The target is a DUF488 domain-containing protein, and the binder is a minibinder of 65 residues.

Target sequence: MFKIKRVYDTPSKDDGFRVLVDRIWPRGLSKETARIDLWLREIAPSAGLRKWFGHDPAKWPTFKTRYEKELDSKSALIEELLTLEKNYGIVTLVYGARDTEHNNAVVLKEYLETRKKGRSLNNCSSH

Starting binder: QKSIEEYYRLIFELAEKLGPEPLKRYFKIRNALNKIPEKEAARILRAFLARLEALERKKKKKKKQ

Every structure here is a computer model, and every change in binding is a model's estimate; nothing has been measured at the bench.

The first step makes two edits in helix 1 of the binder, R9L + F12K. The template, here the starting design, has no reliable placement on the target, so neither Arg9 nor Phe12 can be assigned a contact. Against the target, R9L + F12K makes for a worse binder, by prediction, and the starting design stays the template. The variant has no dependable placement either, so there are no contacts to explain the drop. One possibility is that trading an aromatic side chain for a charged one at position 12 costs greasy surface, but the two edits came together and neither can be blamed alone.

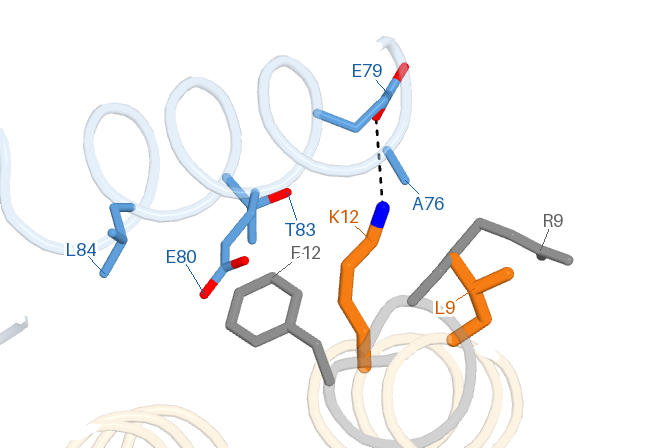
Close-up of R9L + F12K, with the old side chains in gray, the new ones in orange and the target's residues in blue, among them Glu79, Glu80, Thr83 and Leu84. Throughout, dashed lines are the polar contacts of just the one model drawn; some don't hold up in repeat predictions, and the text doesn't count them.

The next step pairs E16Q in helix 1 with K35E in helix 2. In the template, still without a trustworthy pose, the old Glu16 and Lys35 have no contacts to report. For E16Q + K35E and predicted binding to the target, the direction is upward, by a plain margin, and both edits are carried into the new template. The complex now has a readable pose. Binder Gln16 grazes the target's Thr83 and Asn87, while binder Glu35 forms a salt bridge with the target's Lys31. Opposite charges attract, so Glu35 probably suits this spot better than a lysine facing a lysine, though the pair was never split.

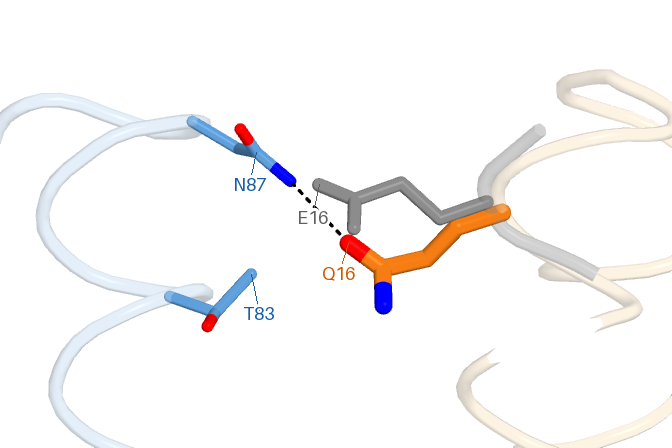
Close-up of E16Q, with the target's Thr83 and Asn87.

Now two acids are cut back to alanine: E5A in helix 1 and E35A in helix 2. In the template, Glu5 only brushes the target's Lys74, and Glu35 holds the salt bridge with Lys31. The model estimates that E5A + E35A leaves binding about where it was, and the template is kept. Neither alanine touches the target steadily. Elsewhere, binder Tyr8 loses its hydrogen bond to and packing against the target's Glu42, while binder Phe27 gains packing against Tyr88. The salt bridge therefore looks helpful at most, not essential, in the model's eyes; the new aromatic contact may offset part of what is lost.

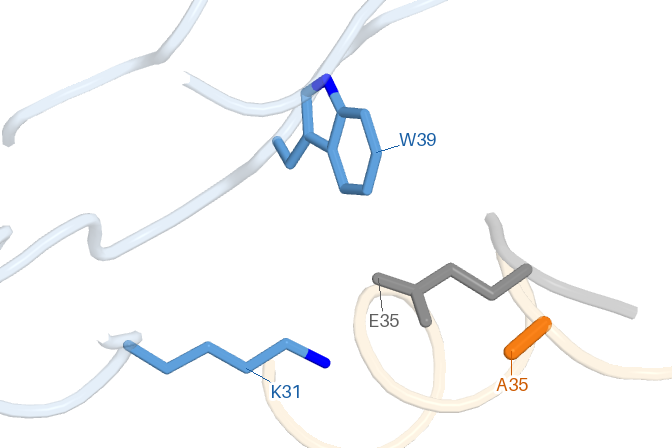
Close-up of E35A, with the target's Lys31 and Trp39.

The following step is a single edit in helix 2, K24D, which reverses a charge. Lys24 has no lasting contact with the target in the template. What K24D produces, where the target is concerned, is predicted binding that is essentially unaltered, so the edit is not carried forward. Asp24 makes no steady contact either, which fits the flat result. Tyr8 again loses its hydrogen bond and packing with Glu42, and again the estimate hardly moves.

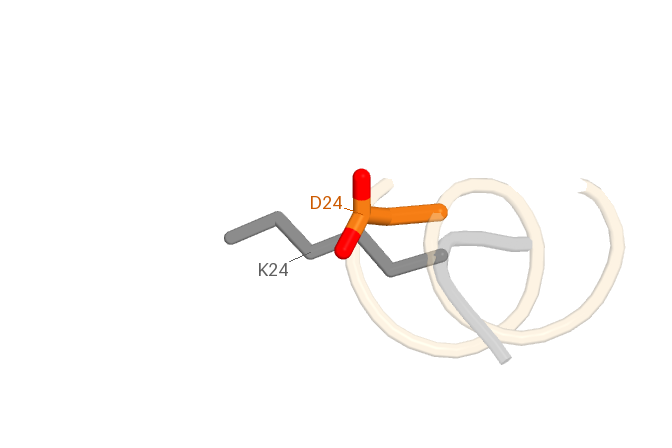
Close-up of K24D, where no target residue lies close enough to be drawn.

R30M + N34Q alters two neighbors on helix 2. In the template, Arg30 packs against the target's Leu38 and forms salt bridges with Glu42 and Glu80. The side chain of Asn34 hydrogen-bonds to the backbone of Trp39 and packs against Trp39 and Arg41, and its own backbone hydrogen-bonds to Arg41. The affinity of the R30M + N34Q variant probably sinks far below the template's, and the template stays. The model no longer finds a dependable placement, so there are no new contacts to compare. Methionine has no charge to offer the two glutamates, which is a likely part of the loss, but N34Q came along and may share in it.

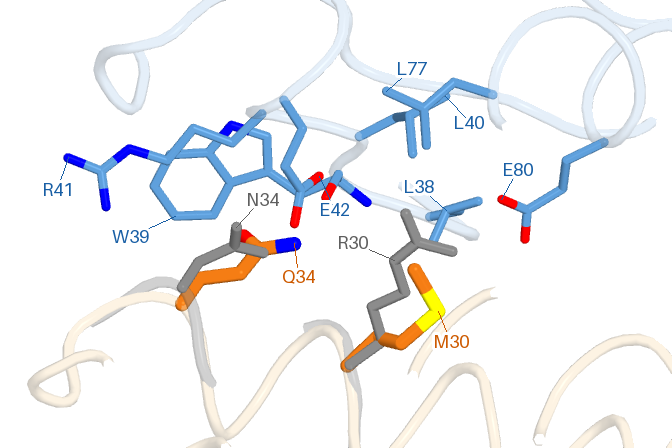
Close-up of R30M + N34Q, the variant laid onto the earlier design's pose, with the target's Leu38, Trp39, Arg41, Glu42 and Glu80.

One position along from Arg30, the next edit is N31I. Asn31 reaches the target's strand with its side chain, hydrogen-bonding to the backbone of Asp37 and Trp39, and it also packs against Leu38. Introducing N31I is predicted to lower binding to the target by a large margin, so Asn31 remains in the template. The variant's pose cannot be trusted. Isoleucine is greasy and cannot make those hydrogen bonds, which probably leaves the polar backbone unsatisfied.

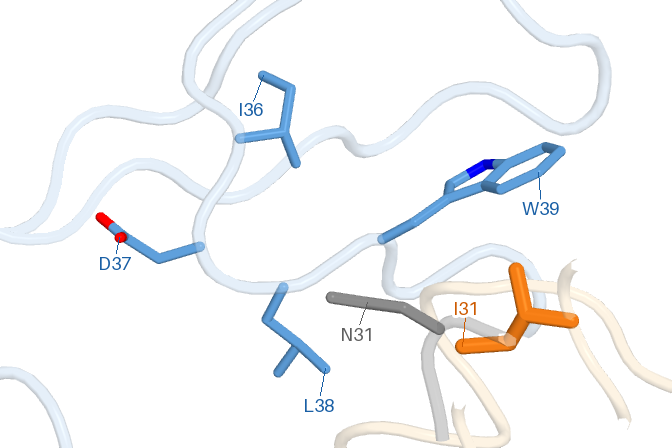
Close-up of N31I, the variant laid onto the earlier design's pose, with the target's Ile36, Asp37, Leu38 and Trp39.

Back on helix 1, the step is Y8F + F12L. Tyr8 hydrogen-bonds to and packs against the target's Glu42; Phe12 packs against Glu80 and Thr83. Against the target, Y8F + F12L makes for a binder that is predicted to be about the same, and neither edit is kept. Phe8 has only a slight touch on Glu80, while Leu12 still packs against Glu80 and Thr83. Phenylalanine lacks the hydroxyl group of tyrosine, so the bond to Glu42 goes, apparently at little cost.

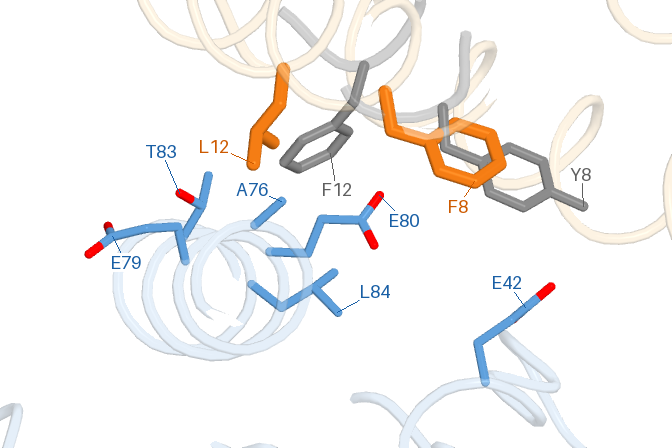
Close-up of Y8F + F12L, with the target's Glu42, Glu79, Glu80, Thr83 and Leu84.

L23I in helix 2 comes next, together with K61A in helix 3. Neither Leu23 nor Lys61 makes a steady contact with the target in the template. For L23I + K61A and predicted binding to the target, the direction is upward, by a large margin, and both edits enter the new template. Ile23 now packs against Thr83, while Ala61 touches nothing on the target. Nearby, Phe12 gains Glu79, Lys24 gains Tyr88, and Tyr26 gains packing against Glu80. In exchange, Tyr8 loses Glu42 and the backbone of Asn34 loses its hydrogen bond to Arg41. The gain plausibly reflects the fuller packing around Thr83 and Glu80, but with no variant separating the two edits, the credit stays shared.

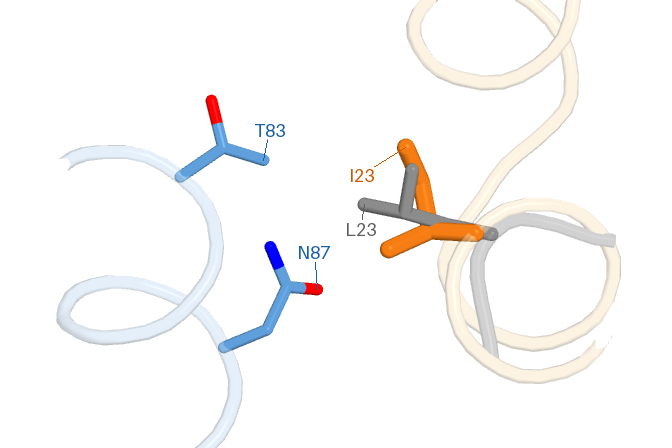
Close-up of L23I, the old binder laid onto the new pose, with the target's Thr83 and Asn87.

Two helix 2 edits follow, K24D + N31Q. In the current template Lys24 packs against Tyr88, and Asn31 keeps its side-chain hydrogen bonds to the backbone of Asp37 and Trp39 and its packing against Leu38. The model estimates that K24D + N31Q diminishes binding severely, and the template is unchanged. No reliable pose survives. Glutamine keeps the amide group of asparagine but is longer, so a poor fit against the strand is one candidate cause; the lost lysine is another, and this step cannot choose between them.

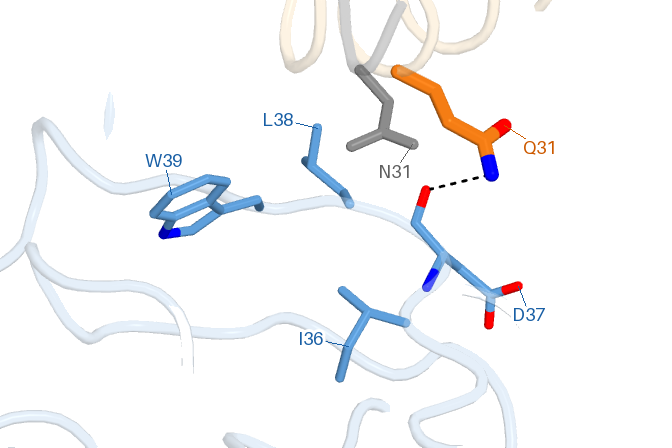
Close-up of N31Q, with the target's Ile36, Asp37, Leu38 and Trp39.

F12W + N34L pairs a helix 1 edit with a helix 2 edit. Phe12 packs against the target's Glu79, Glu80 and Thr83, while the side chain of Asn34 hydrogen-bonds to the backbone of Trp39 and packs on that residue. What F12W + N34L produces, where the target is concerned, is much weaker binding by prediction, and the template stands. The pose is again unreliable. Leucine cannot form the hydrogen bond that asparagine made, and tryptophan is bulkier than phenylalanine; either or both could be responsible.

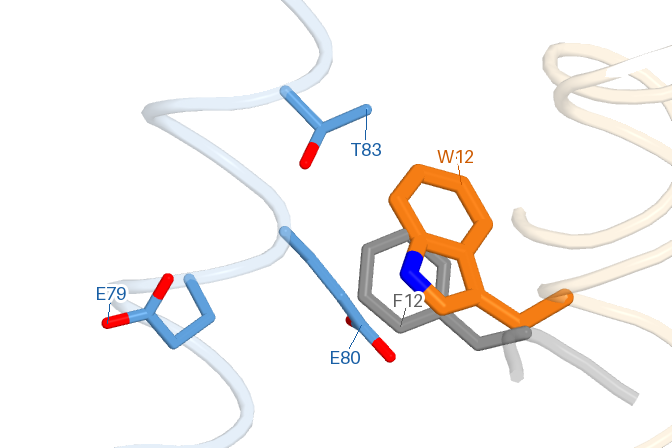
Close-up of F12W, with the target's Glu79, Glu80 and Thr83.

F12L is now made by itself. Phe12 still packs against Glu79, Glu80 and Thr83 in the template. The affinity of the F12L variant probably sinks far below the template's, and phenylalanine is retained. Leu12 keeps only Glu80. Tyr8 picks up packing against Leu77 and Glu80, but Lys24 lets go of Tyr88 and Asn34 stops packing against Trp39. Leucine is smaller and not aromatic, so it probably fills this spot less well. The same edit, joined to Y8F, cost little in the earlier template, where Phe12 had fewer contacts to lose.

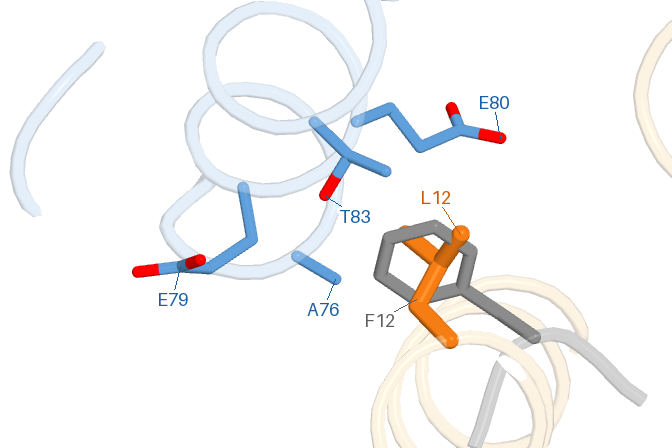
Close-up of F12L, with the target's Ala76, Glu79, Glu80 and Thr83.

Y26S + R30V trims two more helix 2 side chains. Tyr26 hydrogen-bonds to and packs against the target's Glu80; Arg30 packs against Leu38 and Glu80 and forms salt bridges with Glu42 and Glu80. Introducing Y26S + R30V is predicted to lower binding to the target by a large margin, and the template keeps both old residues. Ser26 has no steady contact, and Val30 keeps only Leu38. The binder shifts: Glu5 gains a salt bridge with Lys74 and packing against Leu77, and Tyr8 packs against Leu40, while Phe12 loses Glu79 and Thr83 and Ile23 loses Thr83. Valine carries no charge to pair with the glutamates, a likely part of the loss, though the share due to Tyr26 is unknown.

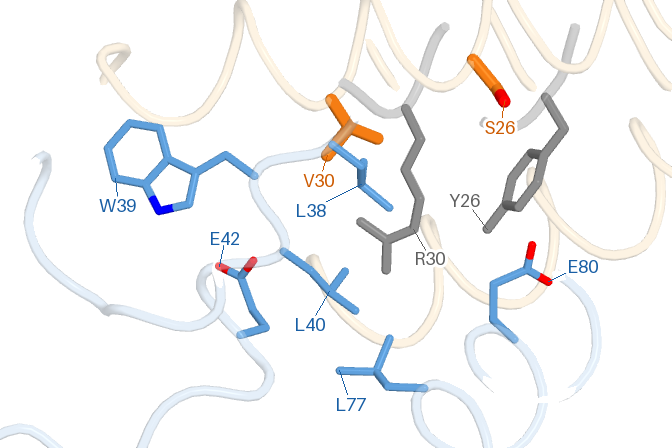
Close-up of Y26S + R30V, with the target's Leu38, Trp39, Glu42 and Glu80.

The next step tests N31Q alone. Asn31 has the same contacts as before: side-chain hydrogen bonds to the backbone of Asp37 and Trp39, and packing against Leu38. Against the target, N31Q makes for a far worse binder, by prediction, and asparagine stays. The pose is lost here too, with Lys24 left in place, so this edit is damaging enough by itself. Since glutamine offers the same amide, its extra length is the likely problem.

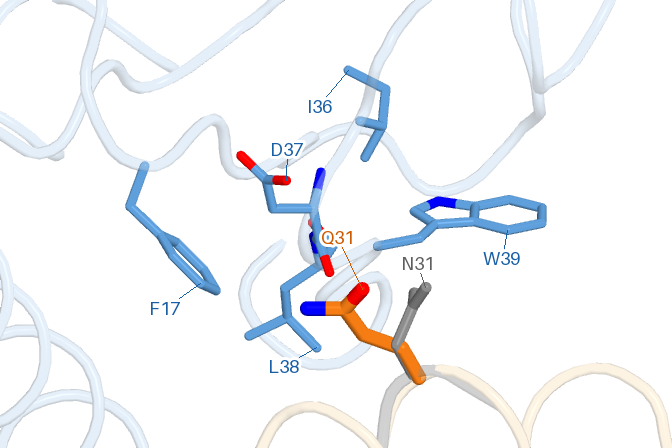
Close-up of N31Q, the variant laid onto the earlier design's pose, with the target's Phe17, Asp37, Leu38 and Trp39.

F27I swaps an aromatic side chain in helix 2 for a smaller, branched one. Phe27 packs against the target's Leu38, Glu80 and Leu84. For F27I and predicted binding to the target, the direction is downward, and steeply so; the template keeps Phe27. Ile27 packs against Phe17 instead. Phe12 gains Leu84 but loses Glu79, Ile23 loses Thr83, and Lys24 loses Tyr88, while Asn34 gains packing and a backbone hydrogen bond with Arg41. Isoleucine probably offers too little surface to cover the patch that phenylalanine did.

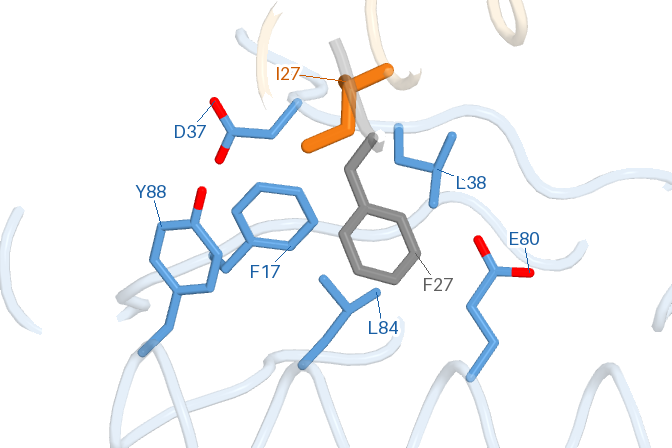
Close-up of F27I, with the target's Phe17, Leu38, Glu80, Leu84 and Tyr88.

P22I sits in helix 2, next to Ile23. Pro22 makes no steady contact with the target. The model estimates that P22I boosts binding by a plain margin, and the edit joins the template. Ile22 does not touch the target steadily either, so the contacts do not explain the gain. Proline restricts the backbone in a way isoleucine does not, so the effect may lie within the binder itself.

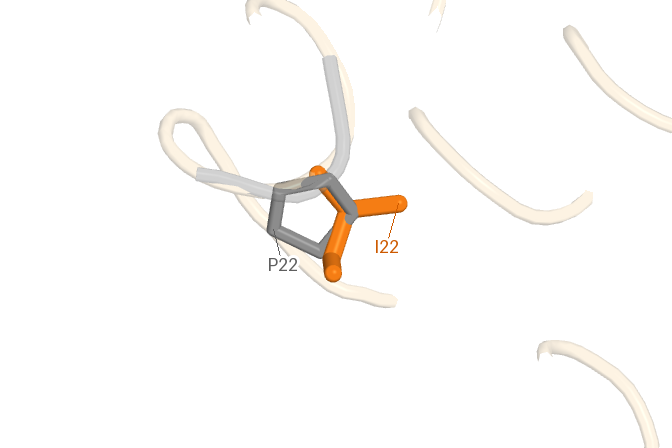
Close-up of P22I, where no target residue lies close enough to be drawn.

Y8F is then tried alone in helix 1. In this template Tyr8 makes only marginal contact with the target's Glu42 and Glu80. What Y8F produces, where the target is concerned, is nearly unaltered binding by prediction, and the template keeps tyrosine. Phe8 has the same marginal contacts, so the hydroxyl group seems to matter little here.

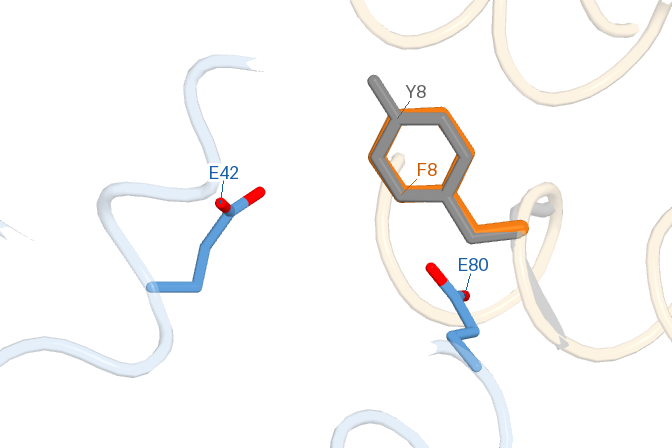
Close-up of Y8F, with the target's Glu42 and Glu80.

The best design overall is therefore the template that carries E16Q, K35E, L23I, K61A and P22I, and it is predicted to bind far better than the starting design.

Final binder: QKSIEEYYRLIFELAQKLGPEIIKRYFKIRNALNEIPEKEAARILRAFLARLEALERKKKAKKKQ

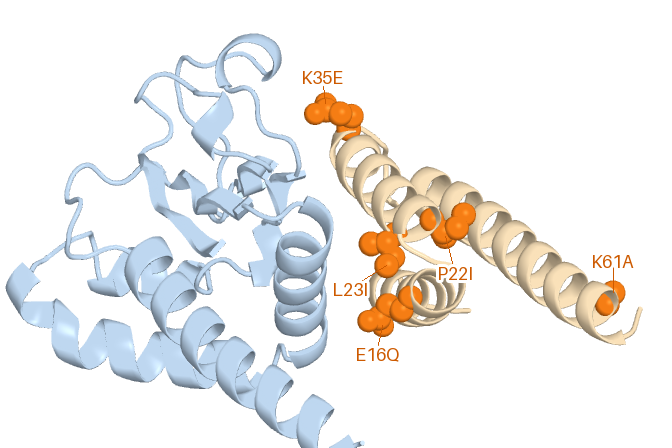
The whole final complex, with the target in pale blue, the binder in pale orange, and the side chains that differ from the start shown as orange spheres.

What this target wants, as far as the predictions go, is a helix 2 that lays a mix of aromatic, polar and charged side chains along its surface, with support from Phe12 on helix 1. The clearest lessons come from edits made alone. Position 31 favors asparagine, whose side chain hydrogen-bonds to the backbone of the target's Asp37 and Trp39; both a greasy replacement and a longer amide are predicted to do great harm. Position 27 favors phenylalanine, over Leu38, Glu80 and Leu84. Position 12 favors phenylalanine too, beside Glu79, Glu80 and Thr83, although leucine was tolerated in an earlier template alongside Y8F.

Other positions carry more doubt because their edits came in pairs. Arg30 appears valuable for its positive charge near Glu42 and Glu80, and both uncharged replacements came with large predicted losses. Asn34, bonded to the backbone of Trp39, and Tyr26, bonded to Glu80, look worth keeping on similar grounds. Isoleucine at 23 fits well against Thr83 and Asn87, but its gain was shared with K61A.

Some places leave more freedom. Glu35 pairs sensibly with the target's Lys31, yet losing it along with Glu5 changed little. Tyr8 can become phenylalanine at almost no predicted cost. Lys24 could be reversed to aspartate early on, before it packed against Tyr88; whether it still can is untested by itself. The predictions favor keeping aromatics over the Leu38, Glu80 and Leu84 patch, positive charge near the glutamates, and a short amide at the strand, and avoiding edits that trade any of these for a merely similar shape.